Designing a nanobody against a DUF3870 domain-containing protein

The starting design is a nanobody that sets its CDR2 and CDR3 loops, with some help from CDR1, against a DUF3870 domain-containing protein from Bacillales. All structures and outcomes here are computed predictions, plausible but untested by experiment.

Target sequence: MNQEKQNDQVLVAGFAQLPKGTPVFELQKVIGCVLVVDTQTHIIEKATFTFIQAITNEFLATIVEGRSIMDDLEVITKDMEKKLLIPPQKATIQSFVSARNRYLEER

Starting nanobody: QLQLQESGPGLVKPSETLSLTCTVSGGSISISGYYWGWIRQPPGKGLEWIGDITHHGNTVYNPSLENRVTISVDTSKNQFSLKLSSVTAADTAVYYCARRPLSNRNPVGADVRGQGTLVTVSS

Predicted starting complex, target first:
């Protein structure tokens, strides 16, 4: 096999407004989702979110990394709904959907 | 710590299906951030990537083999498998199972690899 994957990557980001009245909104107003995606396989190779706390961003990465940005929207959002017991859950999901929409538009 | 062990028949007849299982011990296949994959080395040749699977079940195959390859994962058994259909003598090789971080972009690279098992395609 002679191909290398390095030339087939993109970085994509999406953002959503955090709910007013939460501690996170008072600190940053929005939450971002940043994904590194292989454009040939559509597999999310690396993910982070713009929460201040690393544990939150790392946990979210475990949900999305290794899944297809094209095919796995429903399973990703269901996992977030099930596993994110935090007030900005919906905003977090929206930031991922925003990143995914950007990926689909720029392809 | 983490170990991978290939298992399956060492002899396969032409036109049949080569079937191998990789058993993961000393760790869990259900962790995120990794490809679980198959690589082979035909006699006297370099390593050839066959394909990968994530623990969620997403697969990526070598385009030259994709119409004959199926890779599956069974997280409850801590195993993943390879099926290669319609084999010929050209499929004789040492087959390795491997774990590779998603960030490692070399398809034949691995941070953990099995010892390999020789599969011979012969009448």
């Amino acid at each position: 096999m002679n191909q290398e994957k390095q030339n087939d990557q993109v970085l994509v980001a999406g953002f959503a407004q955090l709910p007013k009245g939460t501690p996170v909104f008072e600190l940053q107003k929005v939450i971002g989702c940043v994904l590194v995606v292989d454009t040939q396989t559509h597999i999310i190779e690396k993910a982070t979110f713009t929460f201040i706390q690393a544990i939150t961003n790392e946990f979210l990465a475990t949900i999305v990394e290794g899944r297809s940005i094209m095919d796995d929207l429903e399973v990703i959002t269901k996992d977030m709904e099930k596993k994110l017991l935090i007030p900005p859950q919906k905003a977090t999901i929206q930031s991922f959907v925003s990143a995914r929409n950007r990926y689909l538009e720029e392809r | 710590q983490l170990q991978l062990q290939e298992s399956g028949p060492g002899l396969v007849k032409p036109s049949e299906t080569l079937s191998l299982t990789c058993t993961v011990s000393g760790g869990s296949i259900s962790i995120s951030g990794y490809y679980w994959g198959w690589i082979r080395q035909p006699p006297g040749k370099g390593l050839e990537w066959i394909g990968d699977i994530t623990h969620h079940g997403n697969t990526v195959y070598n385009p030259s083999l994709e119409n004959r390859v199926t890779i599956s994962v069974d997280t409850s058994k801590n195993q993943f498998s390879l099926k290669l259909s319609s084999v010929t003598a050209a499929d004789t090789a040492v087959y390795y199972c491997a774990r590779r971080p998603l960030s490692n972009r070399n398809p034949v690279g691995a941070d953990v690899r099995g010892q390999g098992t020789l599969v011979t395609v012969s009448s």

Residues are numbered sequentially along each chain, not by an antibody scheme. In the binder's CDR2, Thr54, His56 and Asn58 hydrogen-bond to the target's Gly66 backbone, Arg67 and Asp72, respectively, while Val60 rests against target Thr41. In CDR3, Leu102 lies over target Glu45 and Glu65, and Arg105 forms salt bridges with target Asp38 and Glu45. Ser32 of CDR1 touches target Thr62. Each candidate makes substitutions in the working design, the best binder so far.

1. Q: What do His56Glu, Asn58Ile and Arg105Ile do together? A: The calculation strongly disfavors them and cannot place the binder reliably. Isoleucine can reproduce neither Asn58's hydrogen bond to target Asp72 nor Arg105's salt bridges, which may explain the result, though His56Glu could contribute.

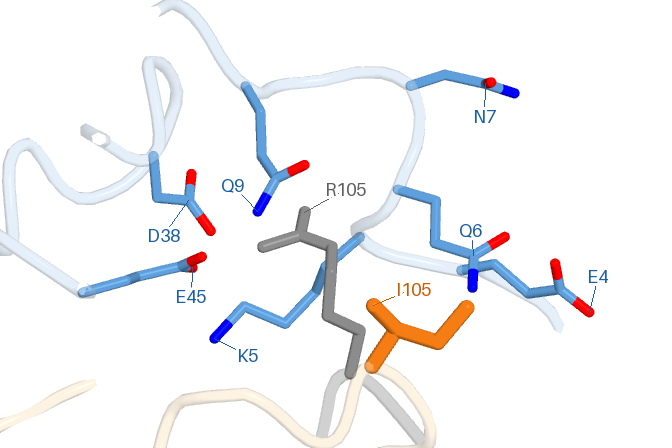
Arg105Ile overlaid on the earlier pose, with the old side chain gray, the new one orange and target residues, including Asp38 and Glu45, blue. In every panel, a dashed line is a polar contact in that particular model; the description keeps to bonds found in a majority of the models.

2. Q: How do Asn58Lys and Leu102His fare? A: Predicted binding is stronger, and both enter the working design. Lys58 replaces the hydrogen bond to target Asp72 with a salt bridge and lies along target Ile43 and Arg67. His102 gives up contact with target Glu65 but bonds to the Glu45 backbone. Either new interaction could be responsible.

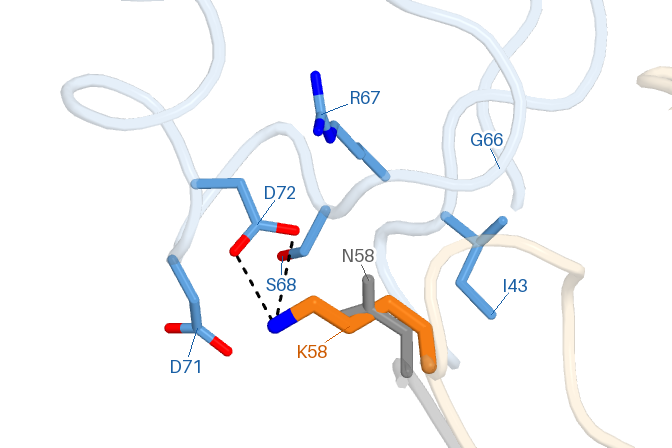
Asn58Lys beside target Ile43, Arg67 and Asp72.

3. Q: What follows from Ile29Val, His56Phe and His102Phe? A: They are expected to enhance affinity, and all are carried forward. Phe56 trades a hydrogen bond to the target's Thr62 backbone for contact with Ile63, staying against Gly66 and Arg67. Phe102 loses histidine's backbone bond but spreads across target Glu45, Glu65 and Gly66. Position 29 makes no lasting contact in either form, so broader aromatic packing is a plausible explanation.

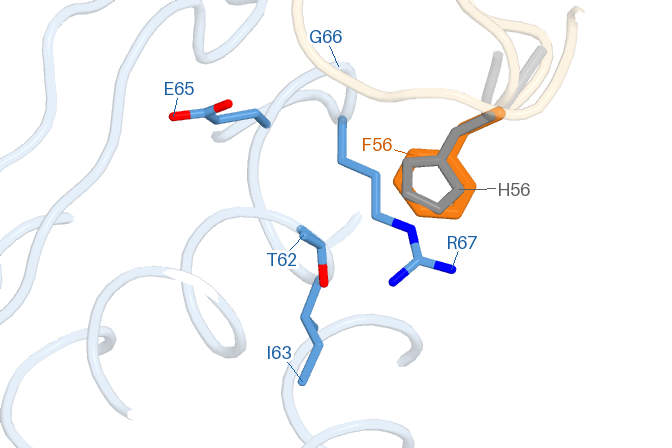
His56Phe near target Thr62, Ile63, Gly66 and Arg67.

4. Q: What does His55Gln do alone? A: It is favored by the calculation and joins the working design. Histidine only grazes target Glu65, whereas glutamine hydrogen-bonds to its backbone. The flexible amide probably reaches a partner that the ring cannot.

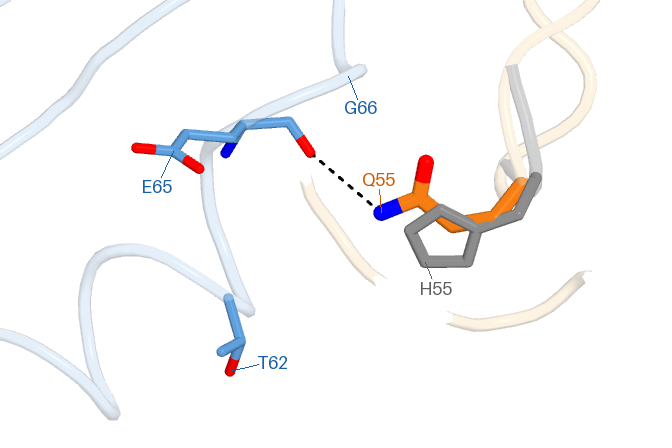
His55Gln with target Thr62, Glu65 and Gly66.

5. Q: How does Gln55Tyr compare? A: Predicted binding is much weaker, so Gln55 stays. Tyrosine finds no stable contact, and the bond to the target's Glu65 backbone disappears. Binder Ser32 also loses its bond to Glu65, and Phe56 leaves target Gly66, suggesting that the bulky ring disturbs its neighbors.

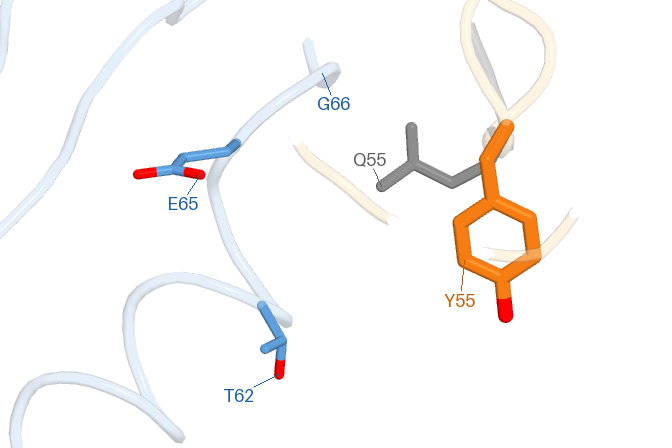
Gln55Tyr beside target Thr62, Glu65 and Gly66.

6. Q: What is the effect of Tyr35Gly with Val108Tyr? A: The pair is expected to reduce affinity and is dropped. In the working design, Tyr35 rests against target Glu45 and hydrogen-bonds to it, and glycine does neither. Tyr108 loses valine's faint contact with target Gln3. Removing Tyr35 looks the likelier cause, but it is not tested alone.

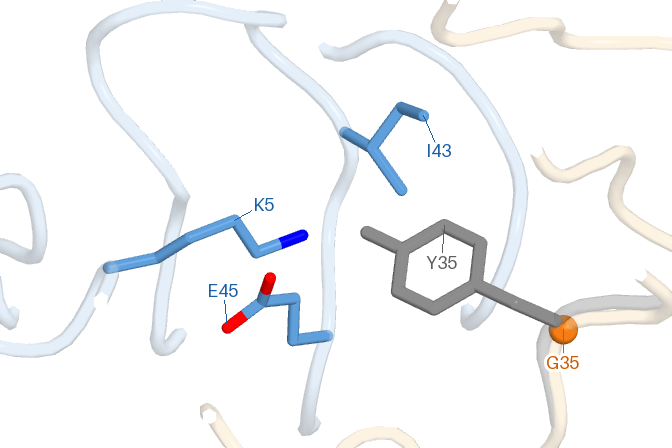
Tyr35Gly near target Lys5, Ile43 and Glu45.

7. Q: What happens with Tyr35Asn and Arg105Glu? A: They are heavily disfavored by the calculation, which yields no dependable binding arrangement. Glutamate puts a negative charge where arginine pairs with target Asp38 and Glu45, so repulsion is likely. Losing Tyr35's hold on Glu45 may add to the cost.

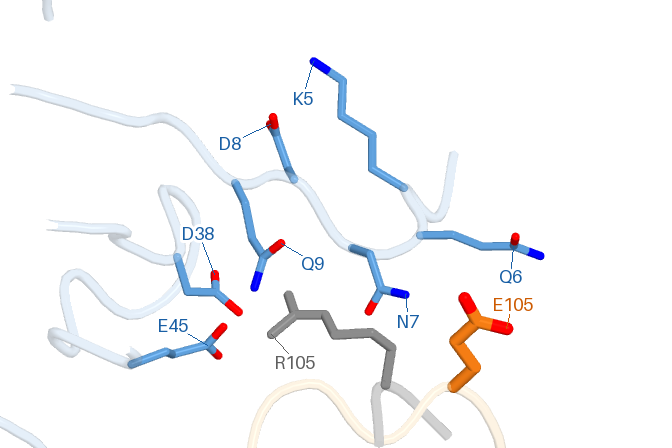
Arg105Glu with target Gln9, Asp38 and Glu45.

8. Q: What does Phe56Leu do by itself? A: Predicted binding is far weaker, and the binder's placement becomes uncertain. Leucine is also hydrophobic, so the surface at target Gly66 and Arg67 seems to call for something more specific, probably a broad, flat ring.

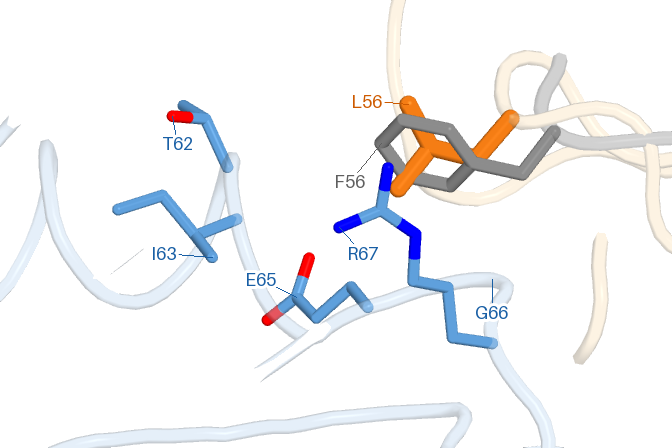
Phe56Leu near target Ile63, Gly66 and Arg67.

9. Q: How do Gly33His, Tyr35Gly and Arg105Thr fare? A: They are expected to reduce affinity sharply, and no trustworthy complex emerges. Gly33 has no regular target contact to lose, but Tyr35 and Arg105 both hold target Glu45. Glycine and a short, neutral threonine probably leave that acid without those partners.

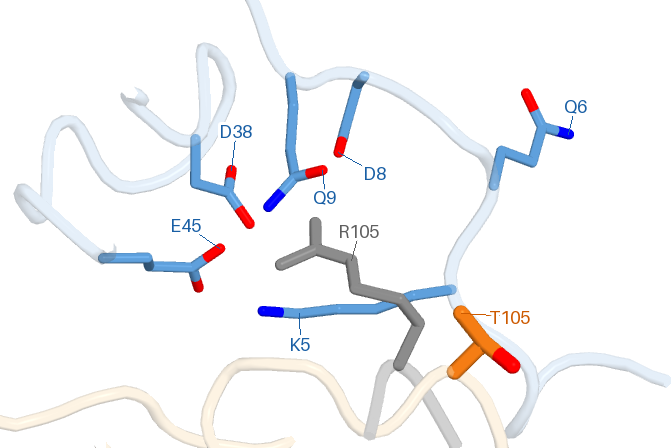
Arg105Thr overlaid on the earlier pose, near target Asp38 and Glu45.

10. Q: What comes of Ile31Thr, Gln55His and Lys58Asp? A: The calculation strongly disfavors this candidate. Asp58 brings a like charge close to target Asp72 in place of the salt bridge, and His55 forfeits the bond to the target's Glu65 backbone. Both plausibly matter, while position 31 has no consistent contact before or after.

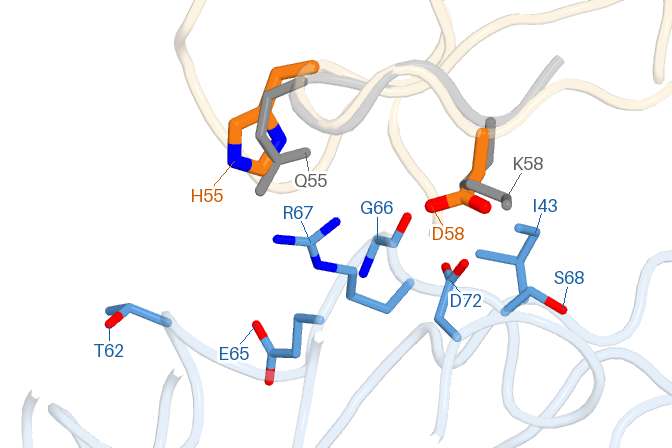
Lys58Asp and Gln55His with target Glu65, Arg67 and Asp72.

11. Q: What do Phe56Asp, Val60Leu and Arg105Gln produce? A: Much weaker predicted binding, with no reliable model of the interface. The ring over target Gly66 and Arg67 is gone, as is the charge that pairs with target Asp38 and Glu45. Any effect of enlarging Val60, beside target Thr41, cannot be separated from these losses.

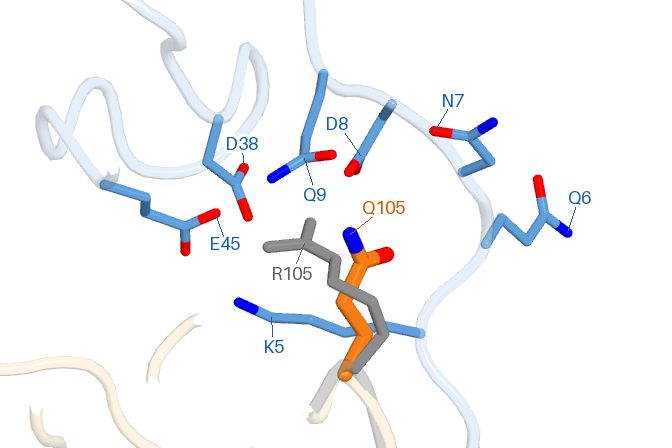
Arg105Gln overlaid on the earlier pose, near target Gln9, Asp38 and Glu45.

12. Q: How does Ser32His with Lys58Gly compare? A: A large drop in affinity is expected. His32 preserves serine's contacts with target Thr62 and Glu65, but Gly58 merely brushes target Ile43 and has no salt bridge to Asp72. That loss probably weighs heavily, and binder Gln55 loses its backbone bond too.

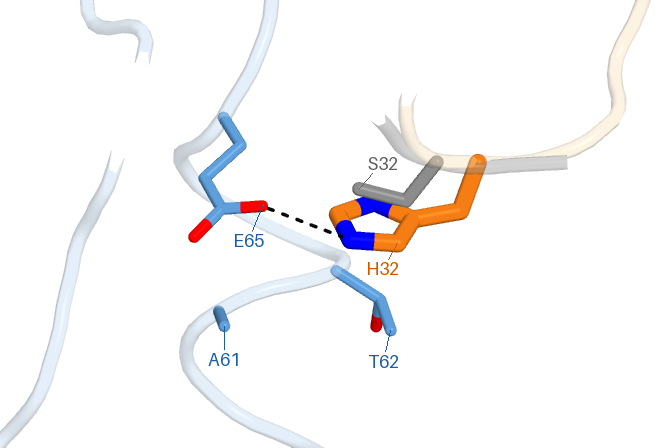
Ser32His beside target Ala61, Thr62 and Glu65.

13. Q: What happens with Ser32Met, Lys58Tyr and Val60Tyr? A: They are strongly disfavored by the calculation. Tyr58 gains a hydrogen bond to target Asp71, and Tyr60 bonds to the target's Thr41 backbone. However, the salt bridge to target Asp72 vanishes, and neither Met32 nor Gln55 bonds to target Glu65. The new contacts apparently cannot repay those losses.

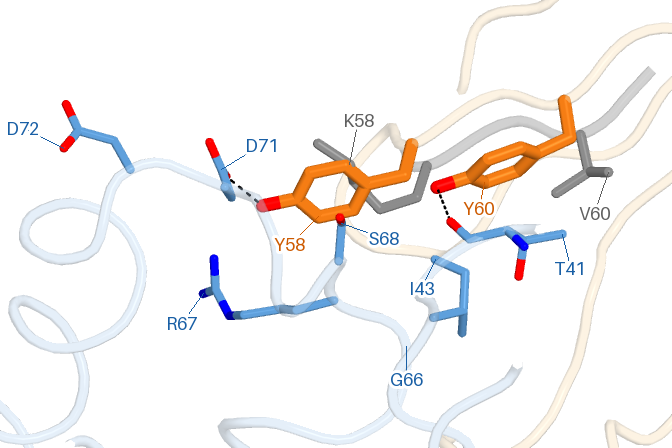
Lys58Tyr and Val60Tyr near target Thr41, Ile43, Asp71 and Asp72.

14. Q: What is the effect of Lys58Asp with Val108Leu? A: Predicted binding is far weaker. Asp58 bonds to the target's Ser68 backbone but again sits near Asp72, likely turning attraction into repulsion. Leu108 lacks valine's light touch on target Gln3, and binder Gln55 loses its bond to target Glu65.

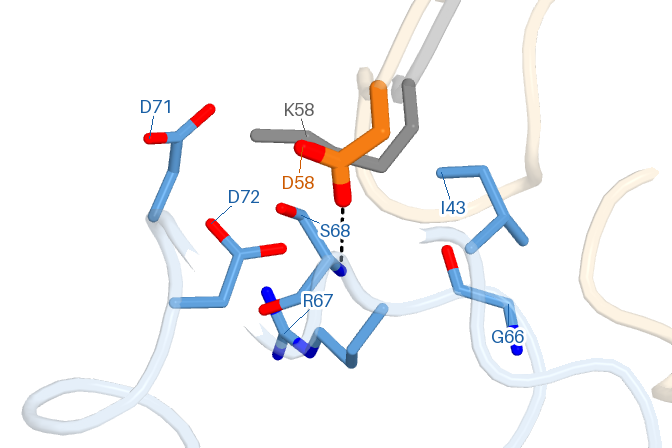
Lys58Asp with target Ile43, Ser68 and Asp72.

15. Q: What does Phe56Glu do alone? A: It is expected to reduce affinity greatly. Glutamate still touches target Gly66 and Arg67 and even adds a salt bridge to Arg67, although binder Phe102 leaves target Glu65. The contacts do not explain so large a loss. As with leucine, the missing ring may be the cause.

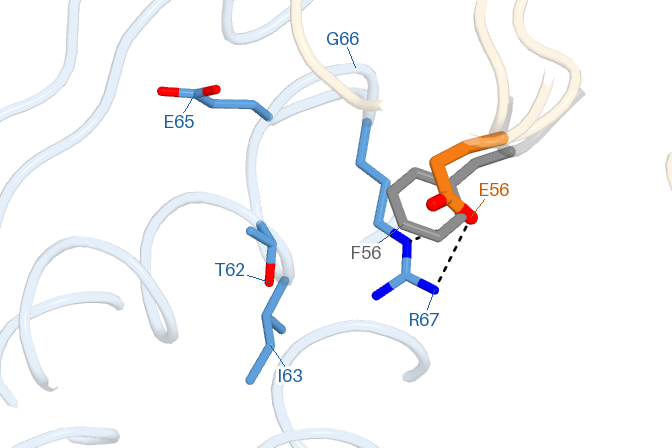
Phe56Glu beside target Gly66 and Arg67.

16. Q: How do Ser32Asn and Lys58Gln fare? A: The calculation disfavors them by a wide margin. Asn32 retains serine's contacts, while Gln58 offers target Asp72 a neutral hydrogen bond instead of a salt bridge. This suggests that charge matters, though binder Gln55 also loses its bond to target Glu65.

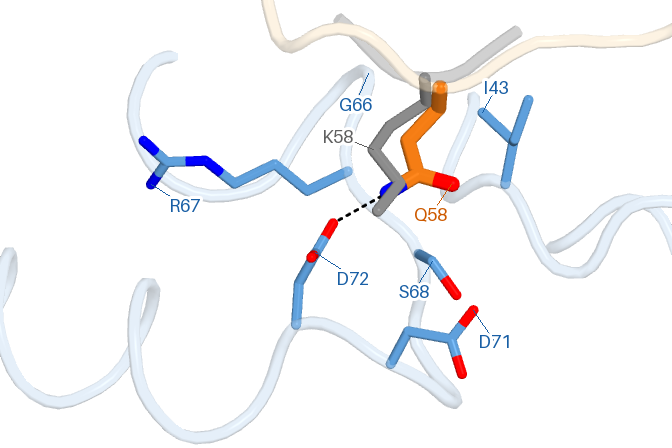
Lys58Gln near target Arg67, Ser68 and Asp72.

17. Q: What follows from Lys58Gly and Arg105Leu? A: Modelled binding is much weaker, and the binder finds no well-defined position. The salt bridges to target Asp72, Asp38 and Glu45 can no longer form, which probably deprives both CDR2 and CDR3 of an anchor.

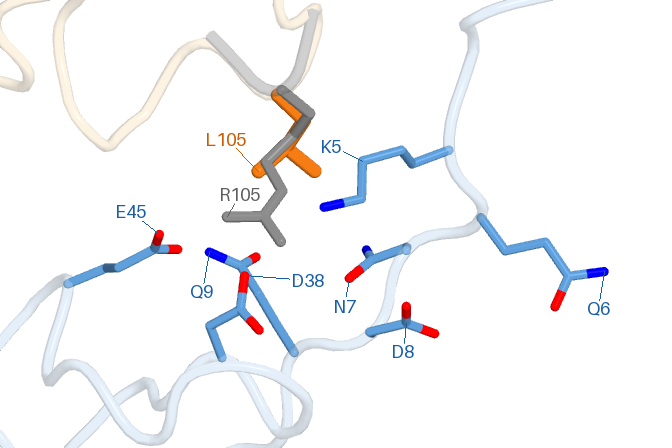
Arg105Leu with target Gln9, Asp38 and Glu45.

18. Q: What do Lys58His and Val108Ile do together? A: They are expected to reduce affinity, so the working design stands. His58 stays against target Ile43 and Arg67 but exchanges the Asp72 salt bridge for a hydrogen bond, and Ile108 loses the marginal contact with target Gln3. Histidine, usually uncharged, is probably an incomplete substitute for lysine.

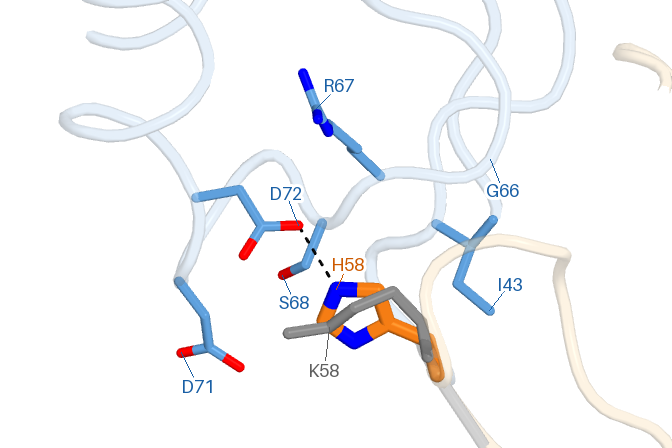
Lys58His beside target Ile43, Arg67 and Asp72.

The best design overall is candidate 4, which carries Ile29Val, His55Gln, His56Phe, Asn58Lys and Leu102Phe relative to the start. Its predicted binding is far stronger than the starting design's, and its interface is modelled with confidence.

Final nanobody: QLQLQESGPGLVKPSETLSLTCTVSGGSVSISGYYWGWIRQPPGKGLEWIGDITQFGKTVYNPSLENRVTISVDTSKNQFSLKLSSVTAADTAVYYCARRPFSNRNPVGADVRGQGTLVTVSS

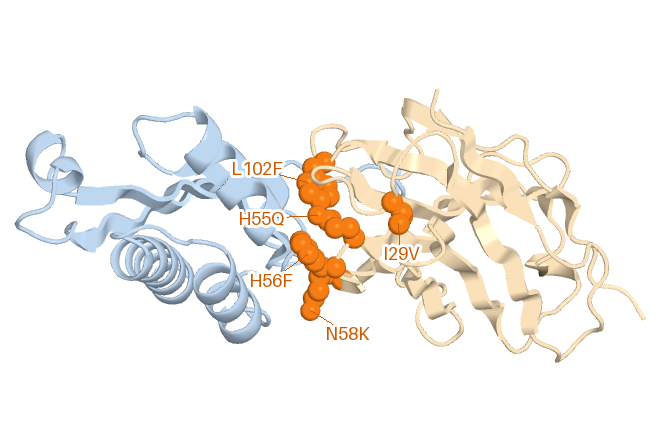
The final complex, with the target pale blue, the binder pale orange and the side chains that differ from the start as orange spheres.

The predictions favor a binder that meets this target's acidic residues with long, positive side chains: Lys58 for target Asp72, and Arg105 for target Asp38 and Glu45. Every candidate replacing either is disfavored, though each also carries other substitutions. Single substitutions give firmer support to a flat aromatic Phe56 over target Gly66 and Arg67, and to a flexible Gln55 amide at the target's Glu65 backbone.

The favored design also places Phe102 and Tyr35 against target Glu45, with small polar Ser32 and Thr54 bonding to target Glu65 and the Gly66 backbone, although their individual contributions are untested. The predictions argue against neutral or acidic residues at binder positions 58 and 105, leucine or acids at 56, histidine or tyrosine at 55, and shrinking Tyr35. They also caution against gaining a new hydrogen bond or salt bridge at the expense of the Phe56 ring or an existing charge pair.